The binder covered a mixed surface on its target, an Ig-like domain-containing protein from Entelegynae: a largely hydrophobic helix, the loop that follows it, and a nearby strand leading into an arginine-bearing loop. All structures were computed, and changes in binding were judged by prediction rather than by experiment.

Target sequence: MPELWAVAGRRASLPCNLSEPDDSVTLILWYKGETKAPIYTLDARKGTLEKARHFPSTELGARANFVMSNDPPTLELNPVYAEDDGVYKCRTEFKRSRTLTQLVRLHVIGKFSLFLMCCTNGFSAFQITEE

Starting binder: DEEEEKMRELLEKLKKAKDPEEKYELMKQFFKEQGDDTMLEALEYGYEEALRAGMSKEEMLRGFIKFLRIYRILKKQEKQ

Computed backbone of the complex, before any changes:
């Protein structure tokens, strides 16, 4: 499961790969945690992705947007809040292919905690491999 | 990429700096030049908190390096 880091008040980009050649996406559903209701829906059942309807949850509202032109496509959260921390699931339904499910773990750090976490190895799961 | 080169140059300067105040000033100037008020505030507040909490010299020196590396990762994530 990929892990991403964001600082509260900045932007987070949650990827959802749509790698099914020769098939069409009909629905993209985003979930957070174990909830049964999606937090974001892209509905392309009546046409193309360009004409798809976007339905963010009330909680996300205008700060959420699913950007199909990115590679891979991403759910953009701007600004990100501390309560956005958690595991997200992207469920992609296709016309013919099996449904794909992808997970991403979003870590949200308060900006005033960031330096102290750097000093104390609070990011041990955050692989920093560049020398 | 010009931004990436600037970050690499800063990382090399940070590795050579021998005390926390020298690293702090280098990073503060970098974020001012970038116009990144969020990260500048995070740095300034966090450094003051680290000093007040009695954080060791070694921990703070390492912390500046990690702070820049995390910033680099965040910038890559935001560039989509």
């Amino acid at each position: 499961m990929p892990e991403l880091w964001a600082v509260a008040g900045r932007r987070a980009s949650l990827p959802c790969n749509l790698s099914e050649p020769d098939d069409s996406v009909t629905l993209i559903l985003w979930y957070k945690g174990e909830t049964k209701a999606p937090i974001y829906t892209l509905d392309a059942r009546k046409g193309t992705l360009e004409k798809a309807r976007h339905f963010p949850s009330t909680e996300l509202g205008a700060r959420a947007n699913f950007v199909m032109s990115n590679d891979p496509p991403t759910l953009e959260l701007n600004p990100v809040y501390a309560e956005d921390d958690g595991v997200y699931k992207c469920r992609t339904e296709f016309k013919r292919s099996r449904t794909l499910t992808q997970l991403v773990r979003l870590h949200v750090i308060g900006k005033f905690s960031l330096f102290l976490m750097c000093c104390t190895n609070g990011f041990s799961a955050f692989q920093i491999t560049e020398e | 990429d010009e931004e990436e080169e600037k970050m690499r140059e800063l990382l090399e300067k940070l590795k050579k700096a021998k005390d926390p105040e020298e690293k702090y000033e280098l990073m503060k100037q970098f974020f001012k030049e970038q116009g990144d008020d969020t990260m500048l505030e995070a740095l300034e507040y966090g450094y003051e908190e680290a000093l007040r909490a009695g954080m060791s010299k070694e921990e703070m020196l390492r912390g500046f390096i990690k702070f820049l590396r995390i910033y680099r990762i965040l910038k890559k994530q935001e560039k989509q």

The binder's third and fourth helices met the target helix from Lys111 to Thr120, with several side chains gathered around the target's Phe115. Binder Asp36 and Glu78 formed salt bridges with target Arg10. Each candidate was made from, and compared with, the best design so far, called the parent. Only replacements in a candidate that improved on the parent were carried forward.

For K66I, predicted binding to the target was steady. Lys66, in the binder's fourth helix, had lain against target Cys118 and hydrogen-bonded to Asn121. Isoleucine kept the first contact and exchanged the hydrogen bond for packing with target Phe123, while binder Ile73 left target Phe126. Gains and losses apparently balanced.

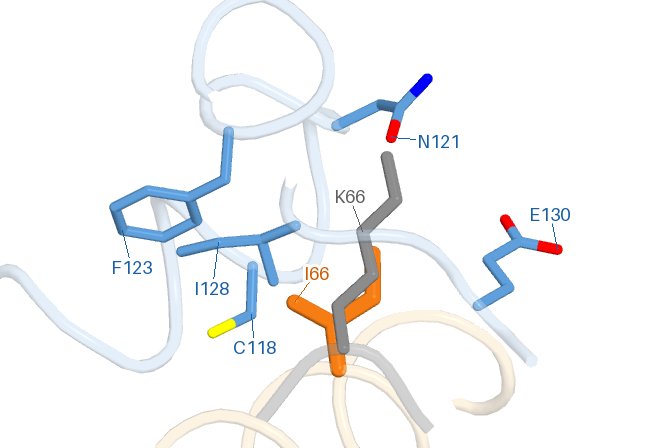
K66I near target Cys118, Asn121 and Phe123, with the old side chain gray, the new one orange and target residues blue. These views use one predicted model apiece and draw its polar contacts as dashes; the description keeps to bonds found in a majority of the models.

Bearing I73M+L74I, the binder was predicted to bind more strongly, and this candidate became the parent. In the fourth helix, Met73 kept the contact with target Phe126 and added Trp5, while binder Ile74 held target Val7 but no longer Ala6. The longer, flexible methionine may suit the span between two aromatic rings, although neither replacement was tested alone.

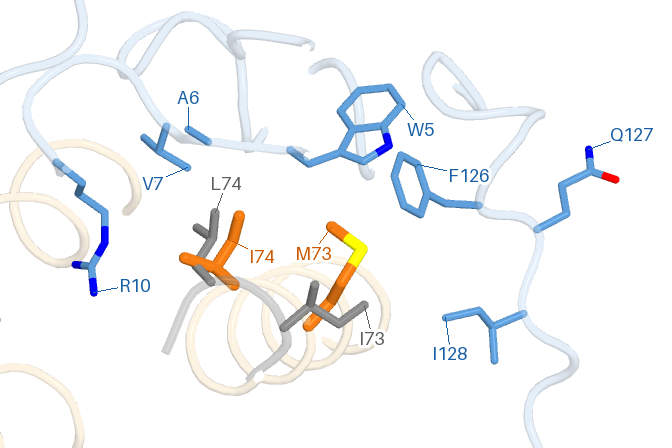
I73M+L74I with target Trp5, Ala6, Val7 and Phe126.

With T38I+F64Q, the modelled complex seemed far more loosely bound. Thr38, in the binder's third helix, had touched target Arg10 and Lys111, and Phe64, in its fourth, had met target Phe115. The candidate could not be placed reliably on the target. Exchanging an aromatic ring for a polar amide could weaken hydrophobic packing, but this comparison did not separate the replacements.

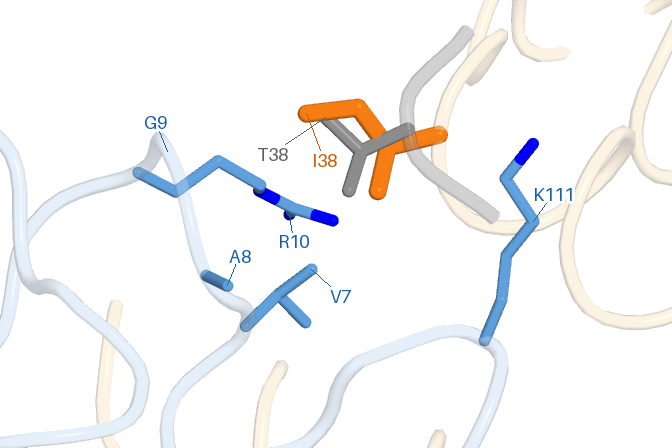
T38I with target Gly9, Arg10 and Lys111.

For Y47W, computed binding was much lower. Tyr47, in the binder's third helix, had rested on target Phe115, whereas tryptophan found no lasting contact. The binder shifted: its Leu43 and Ala50 also left Phe115, its Glu41 lost a salt bridge to target Lys111, and its Thr38 and Met39 reached target Val7. The larger ring probably did not fit the original arrangement.

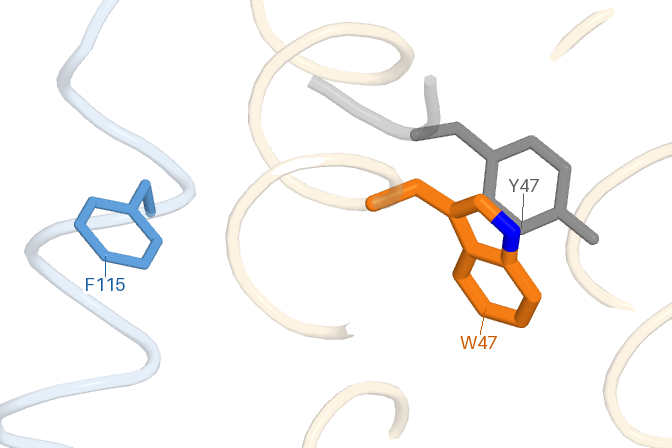
Y47W beside target Phe115.

Carrying R69K, the binder was expected to bind with about the same strength. Its fourth-helix Arg69 had touched target Thr129 and hydrogen-bonded to that residue's backbone, while lysine lay against target Ile128. The positive charge was conserved, and the hydrogen bond appeared dispensable.

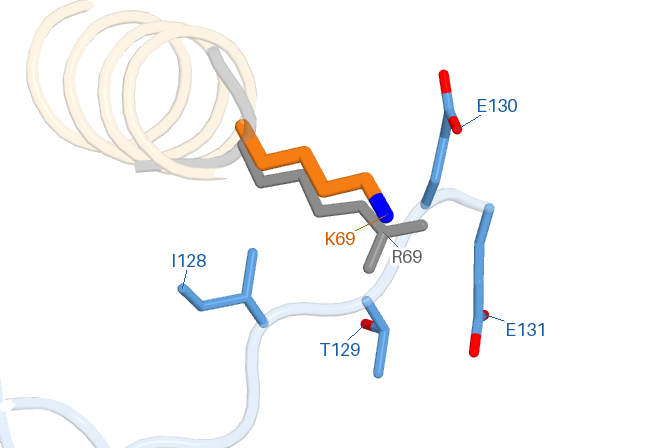
R69K with target Ile128, Thr129 and Glu130.

With G63A, the predicted complex seemed about as tightly bound. Gly63, in the binder's fourth helix, had only grazed target Phe115, Cys118 and Cys119. Alanine's methyl group made fuller contact with the same residues, without evident benefit.

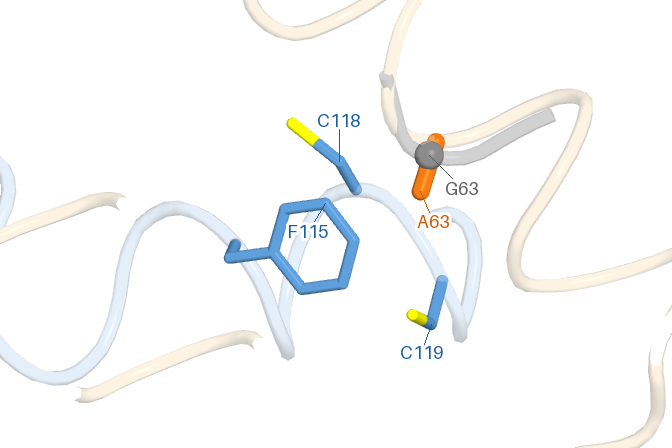
G63A with target Phe115, Cys118 and Cys119.

For A42P+Y47I, modelled binding was lower. In the binder's third helix, Pro42 kept target Lys111 and added Phe112, and Ile47 still met target Phe115. Despite new packing elsewhere, binder Glu41 lost its salt bridge and binder Phe67 left target Cys118. Proline tends to distort helices, and isoleucine lacks tyrosine's ring, so either could have contributed.

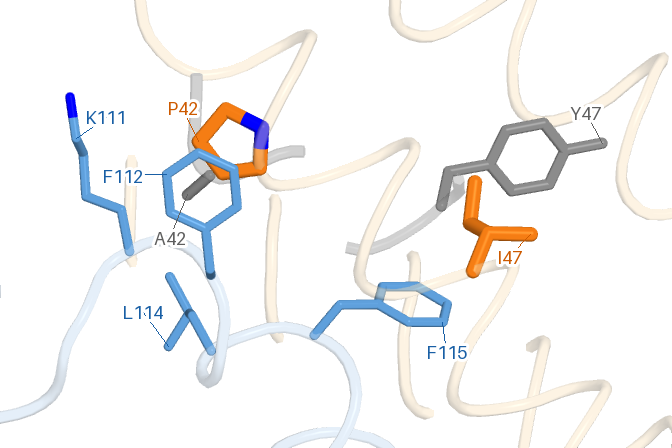
A42P+Y47I with target Lys111, Phe112 and Phe115.

Bearing E78K, the binder was predicted to bind far less strongly. Glu78, near the end of its fourth helix, had made a salt bridge with target Arg10 and a backbone hydrogen bond to Arg11. Lysine placed a positive charge near both arginines, most likely turning attraction into repulsion.

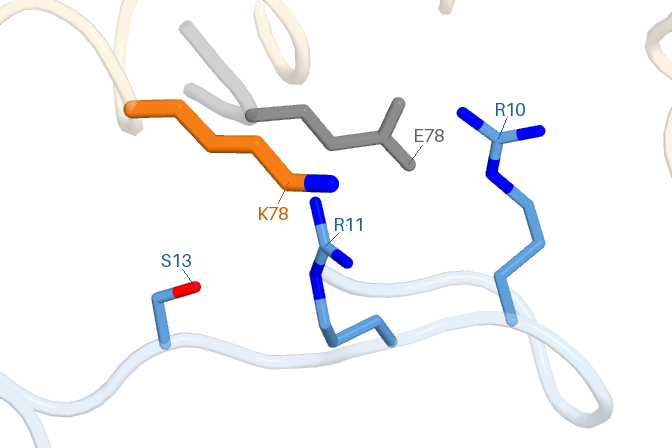
E78K with target Arg10, Arg11 and Ser13.

With T38Y+G63F, the computed complex appeared much more loosely bound. Binder Tyr38 left target Arg10 for Val7 and hydrogen-bonded to the target backbone at Ile109 and Lys111, while binder Phe63 pressed against target Phe115 and Cys118. The binder moved, and its Leu43, Tyr47 and Ala50 all lost Phe115, which its Tyr45 and Glu49 now touched. Added bulk at either position may have forced the shift.

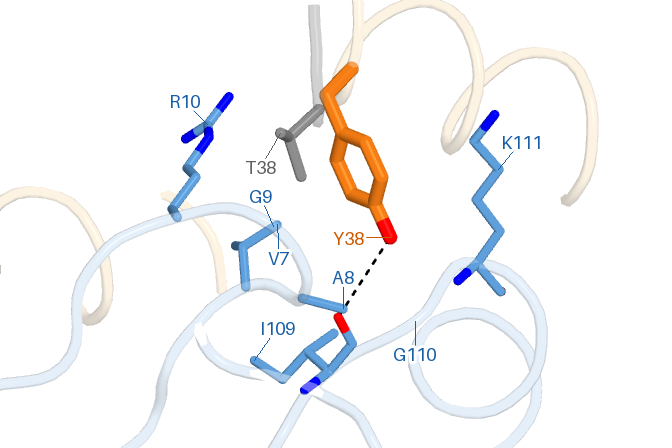
T38Y with target Val7, Arg10, Ile109 and Lys111.

For I70Y, predicted binding was far lower. Ile70, in the binder's fourth helix, had contacted target Phe126, and tyrosine also reached target Trp5, Val7 and Leu114. These added contacts did not explain the decline, though a large ring with a polar hydroxyl may fit poorly in such a hydrophobic site.

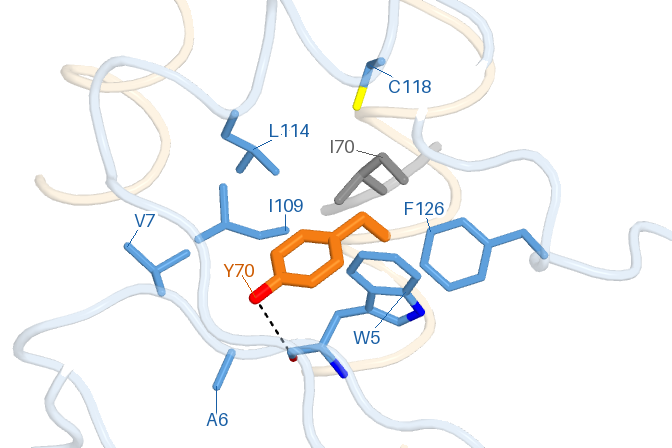
I70Y with target Trp5, Val7, Leu114 and Phe126.

Carrying F67H, the binder was expected to bind much less strongly. Its fourth-helix Phe67 had nestled against target Leu114, Phe115 and Cys118, and with histidine no dependable binding arrangement emerged. The smaller, more polar ring was probably a poor match for this nonpolar patch.

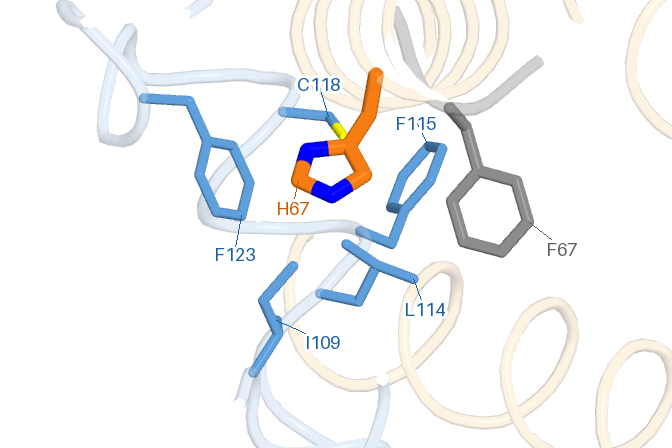
F67H laid onto the parent's pose, with target Leu114, Phe115 and Cys118.

With M27L+R69K, the modelled complex seemed about as tightly bound. Position 27, in the binder's second helix, made no consistent target contact as either methionine or leucine. Binder Lys69 again packed against target Ile128 in place of Thr129, this time keeping the hydrogen bond to the Thr129 backbone, further suggesting that this bond mattered little.

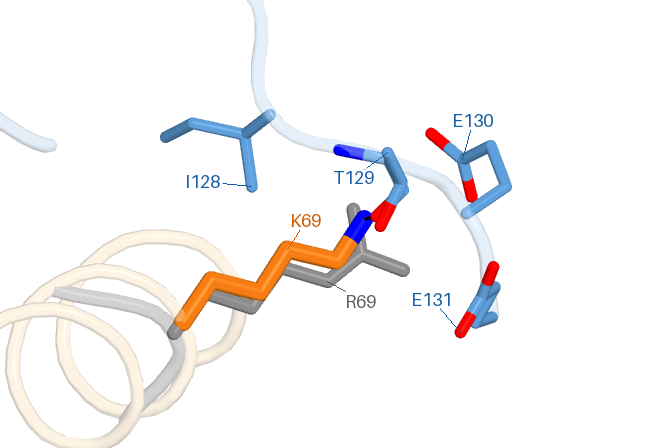
R69K beside target Ile128, Thr129 and Glu130.

For T38I alone, computed binding was higher, and this candidate became the parent. Binder Ile38 kept target Arg10 and Lys111 and added Gly9, while binder Arg69 lost its hydrogen bond to target Thr129. Isoleucine plausibly packed better than threonine against the loop and the hydrocarbon portions of the two basic side chains. The result pointed to F64Q as the likely liability in T38I+F64Q.

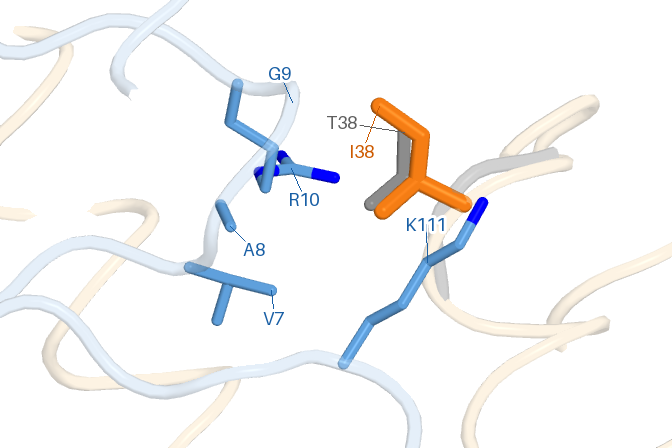
T38I beside target Gly9, Arg10 and Lys111.

Bearing I38E+K79N, the binder was predicted to bind far less strongly. Its Glu38 gained a salt bridge with target Arg10 but lost Gly9. Binder Met39 and Ile74 also parted from target Leu114 and Val7, respectively. Asn79, in the binder's fourth helix, brushed target Arg11, where lysine had made no stable contact. Lost packing may have outweighed the new charge pair.

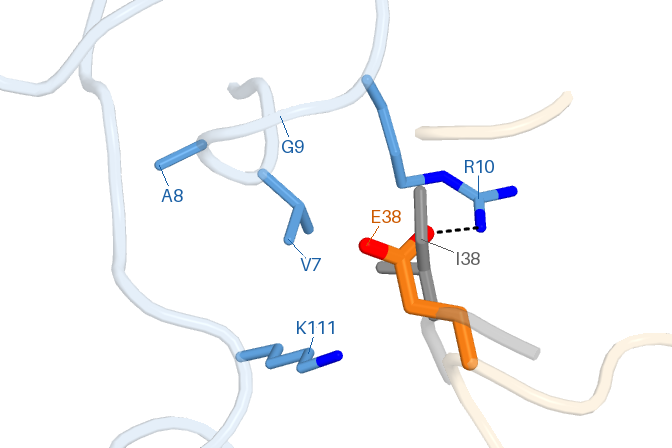
I38E with target Val7, Gly9, Arg10 and Lys111.

With G63A on the new parent, the predicted complex again seemed about as tightly bound. Alanine once more firmed up glycine's marginal contact with target Phe115, Cys118 and Cys119, suggesting room for a methyl group but little need for one.

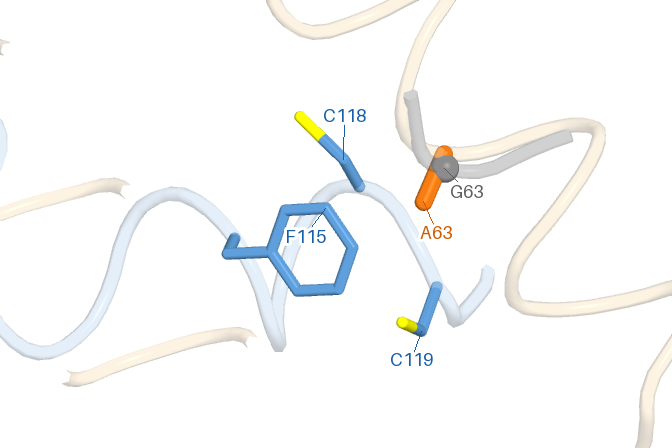
G63A beside target Phe115, Cys118 and Cys119.

For I70V+K79N, modelled binding was steady. The binder's smaller Val70 retained target Phe123 and Phe126 but lost Ile128, all of which isoleucine had touched in this parent. Binder Asn79 hydrogen-bonded to target Arg11, and binder Ile74 gained target Ala6. Both replacements appeared tolerated, although opposing effects could have cancelled.

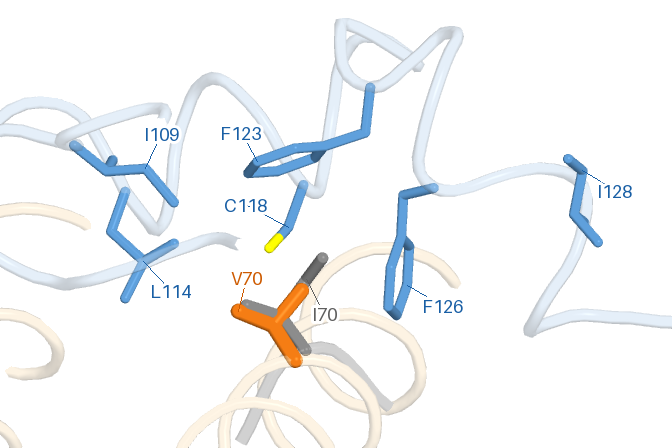
I70V with target Phe123, Phe126 and Ile128.

Carrying M39F, the binder was expected to bind less strongly. Phenylalanine at this third-helix position kept methionine's contacts with target Arg10 and Leu114 and added Val7, while binder Ile74 gained target Trp5 and Ala6. The contacts did not account for the loss. A rigid ring may have adapted less well than a flexible chain.

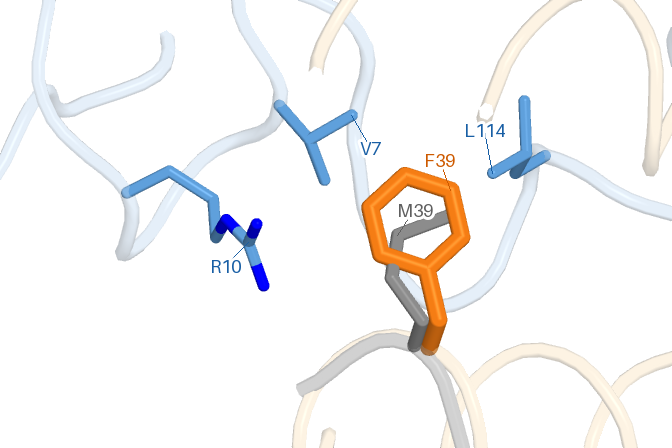
M39F with target Val7, Arg10 and Leu114.

With I38E+R69K, the computed complex seemed more loosely bound. Binder Glu38 again traded target Gly9 for a salt bridge with Arg10, and binder Met39 and Gln77 lost target Leu114 and Leu4, respectively. Binder Lys69 met target Ile128, whereas arginine had only skimmed Glu130. Since R69K had been neutral earlier, glutamate was the likelier cause.

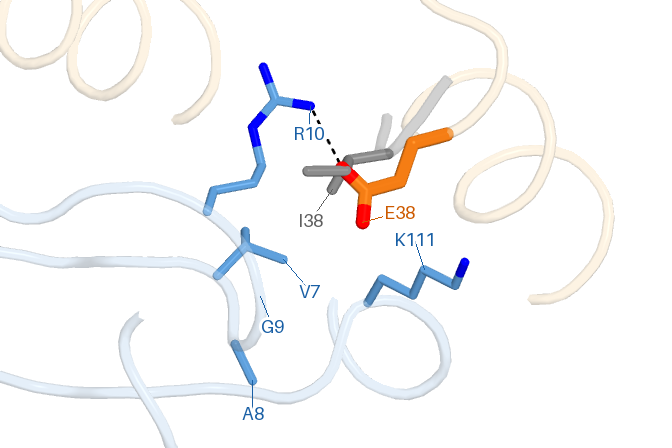
I38E beside target Gly9, Arg10 and Lys111.

The best design overall carried T38I+I73M+L74I. It was predicted to bind far better than the starting binder, and its interface was modelled with confidence.

Final binder: DEEEEKMRELLEKLKKAKDPEEKYELMKQFFKEQGDDIMLEALEYGYEEALRAGMSKEEMLRGFIKFLRIYRMIKKQEKQ

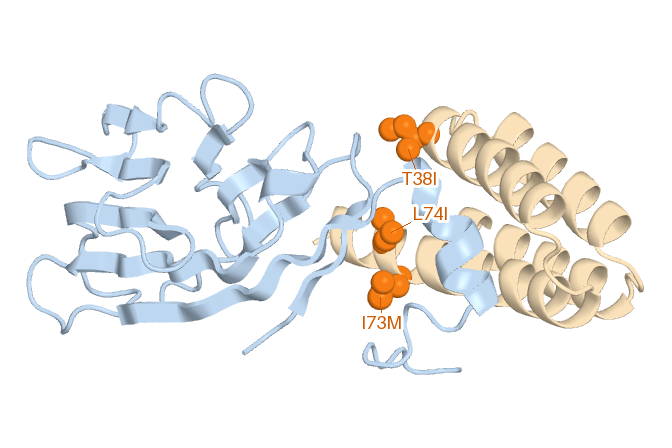
The final complex, with the target pale blue, the binder pale orange and the side chains of T38I+I73M+L74I as orange spheres.

Taken together, the predictions favored a hydrophobic binder face around target Phe115, formed by Leu43, Tyr47, Ala50, Phe64 and Phe67. The evidence for keeping Tyr47 and Phe67 was direct, and that for Phe64 was inferred. Around this core, they favored isoleucine at binder position 38, methionine at 39, glycine or alanine at 63, isoleucine or valine at 70, and Met73 together with Ile74. At binder position 78 they preferred an acidic side chain facing target Arg10, whereas positions 27, 66 and 69 tolerated the replacements tried.

The predictions disfavored a positive charge at binder position 78, polar replacements at 67 and probably 64, and bulkier rings at 39, 47 and 70. Glutamate at 38 was probably also a liability, and the combinations A42P+Y47I and T38Y+G63F both lowered predicted binding. Against this target, fitting nonpolar side chains to the available space appeared to matter more than simply adding contacts.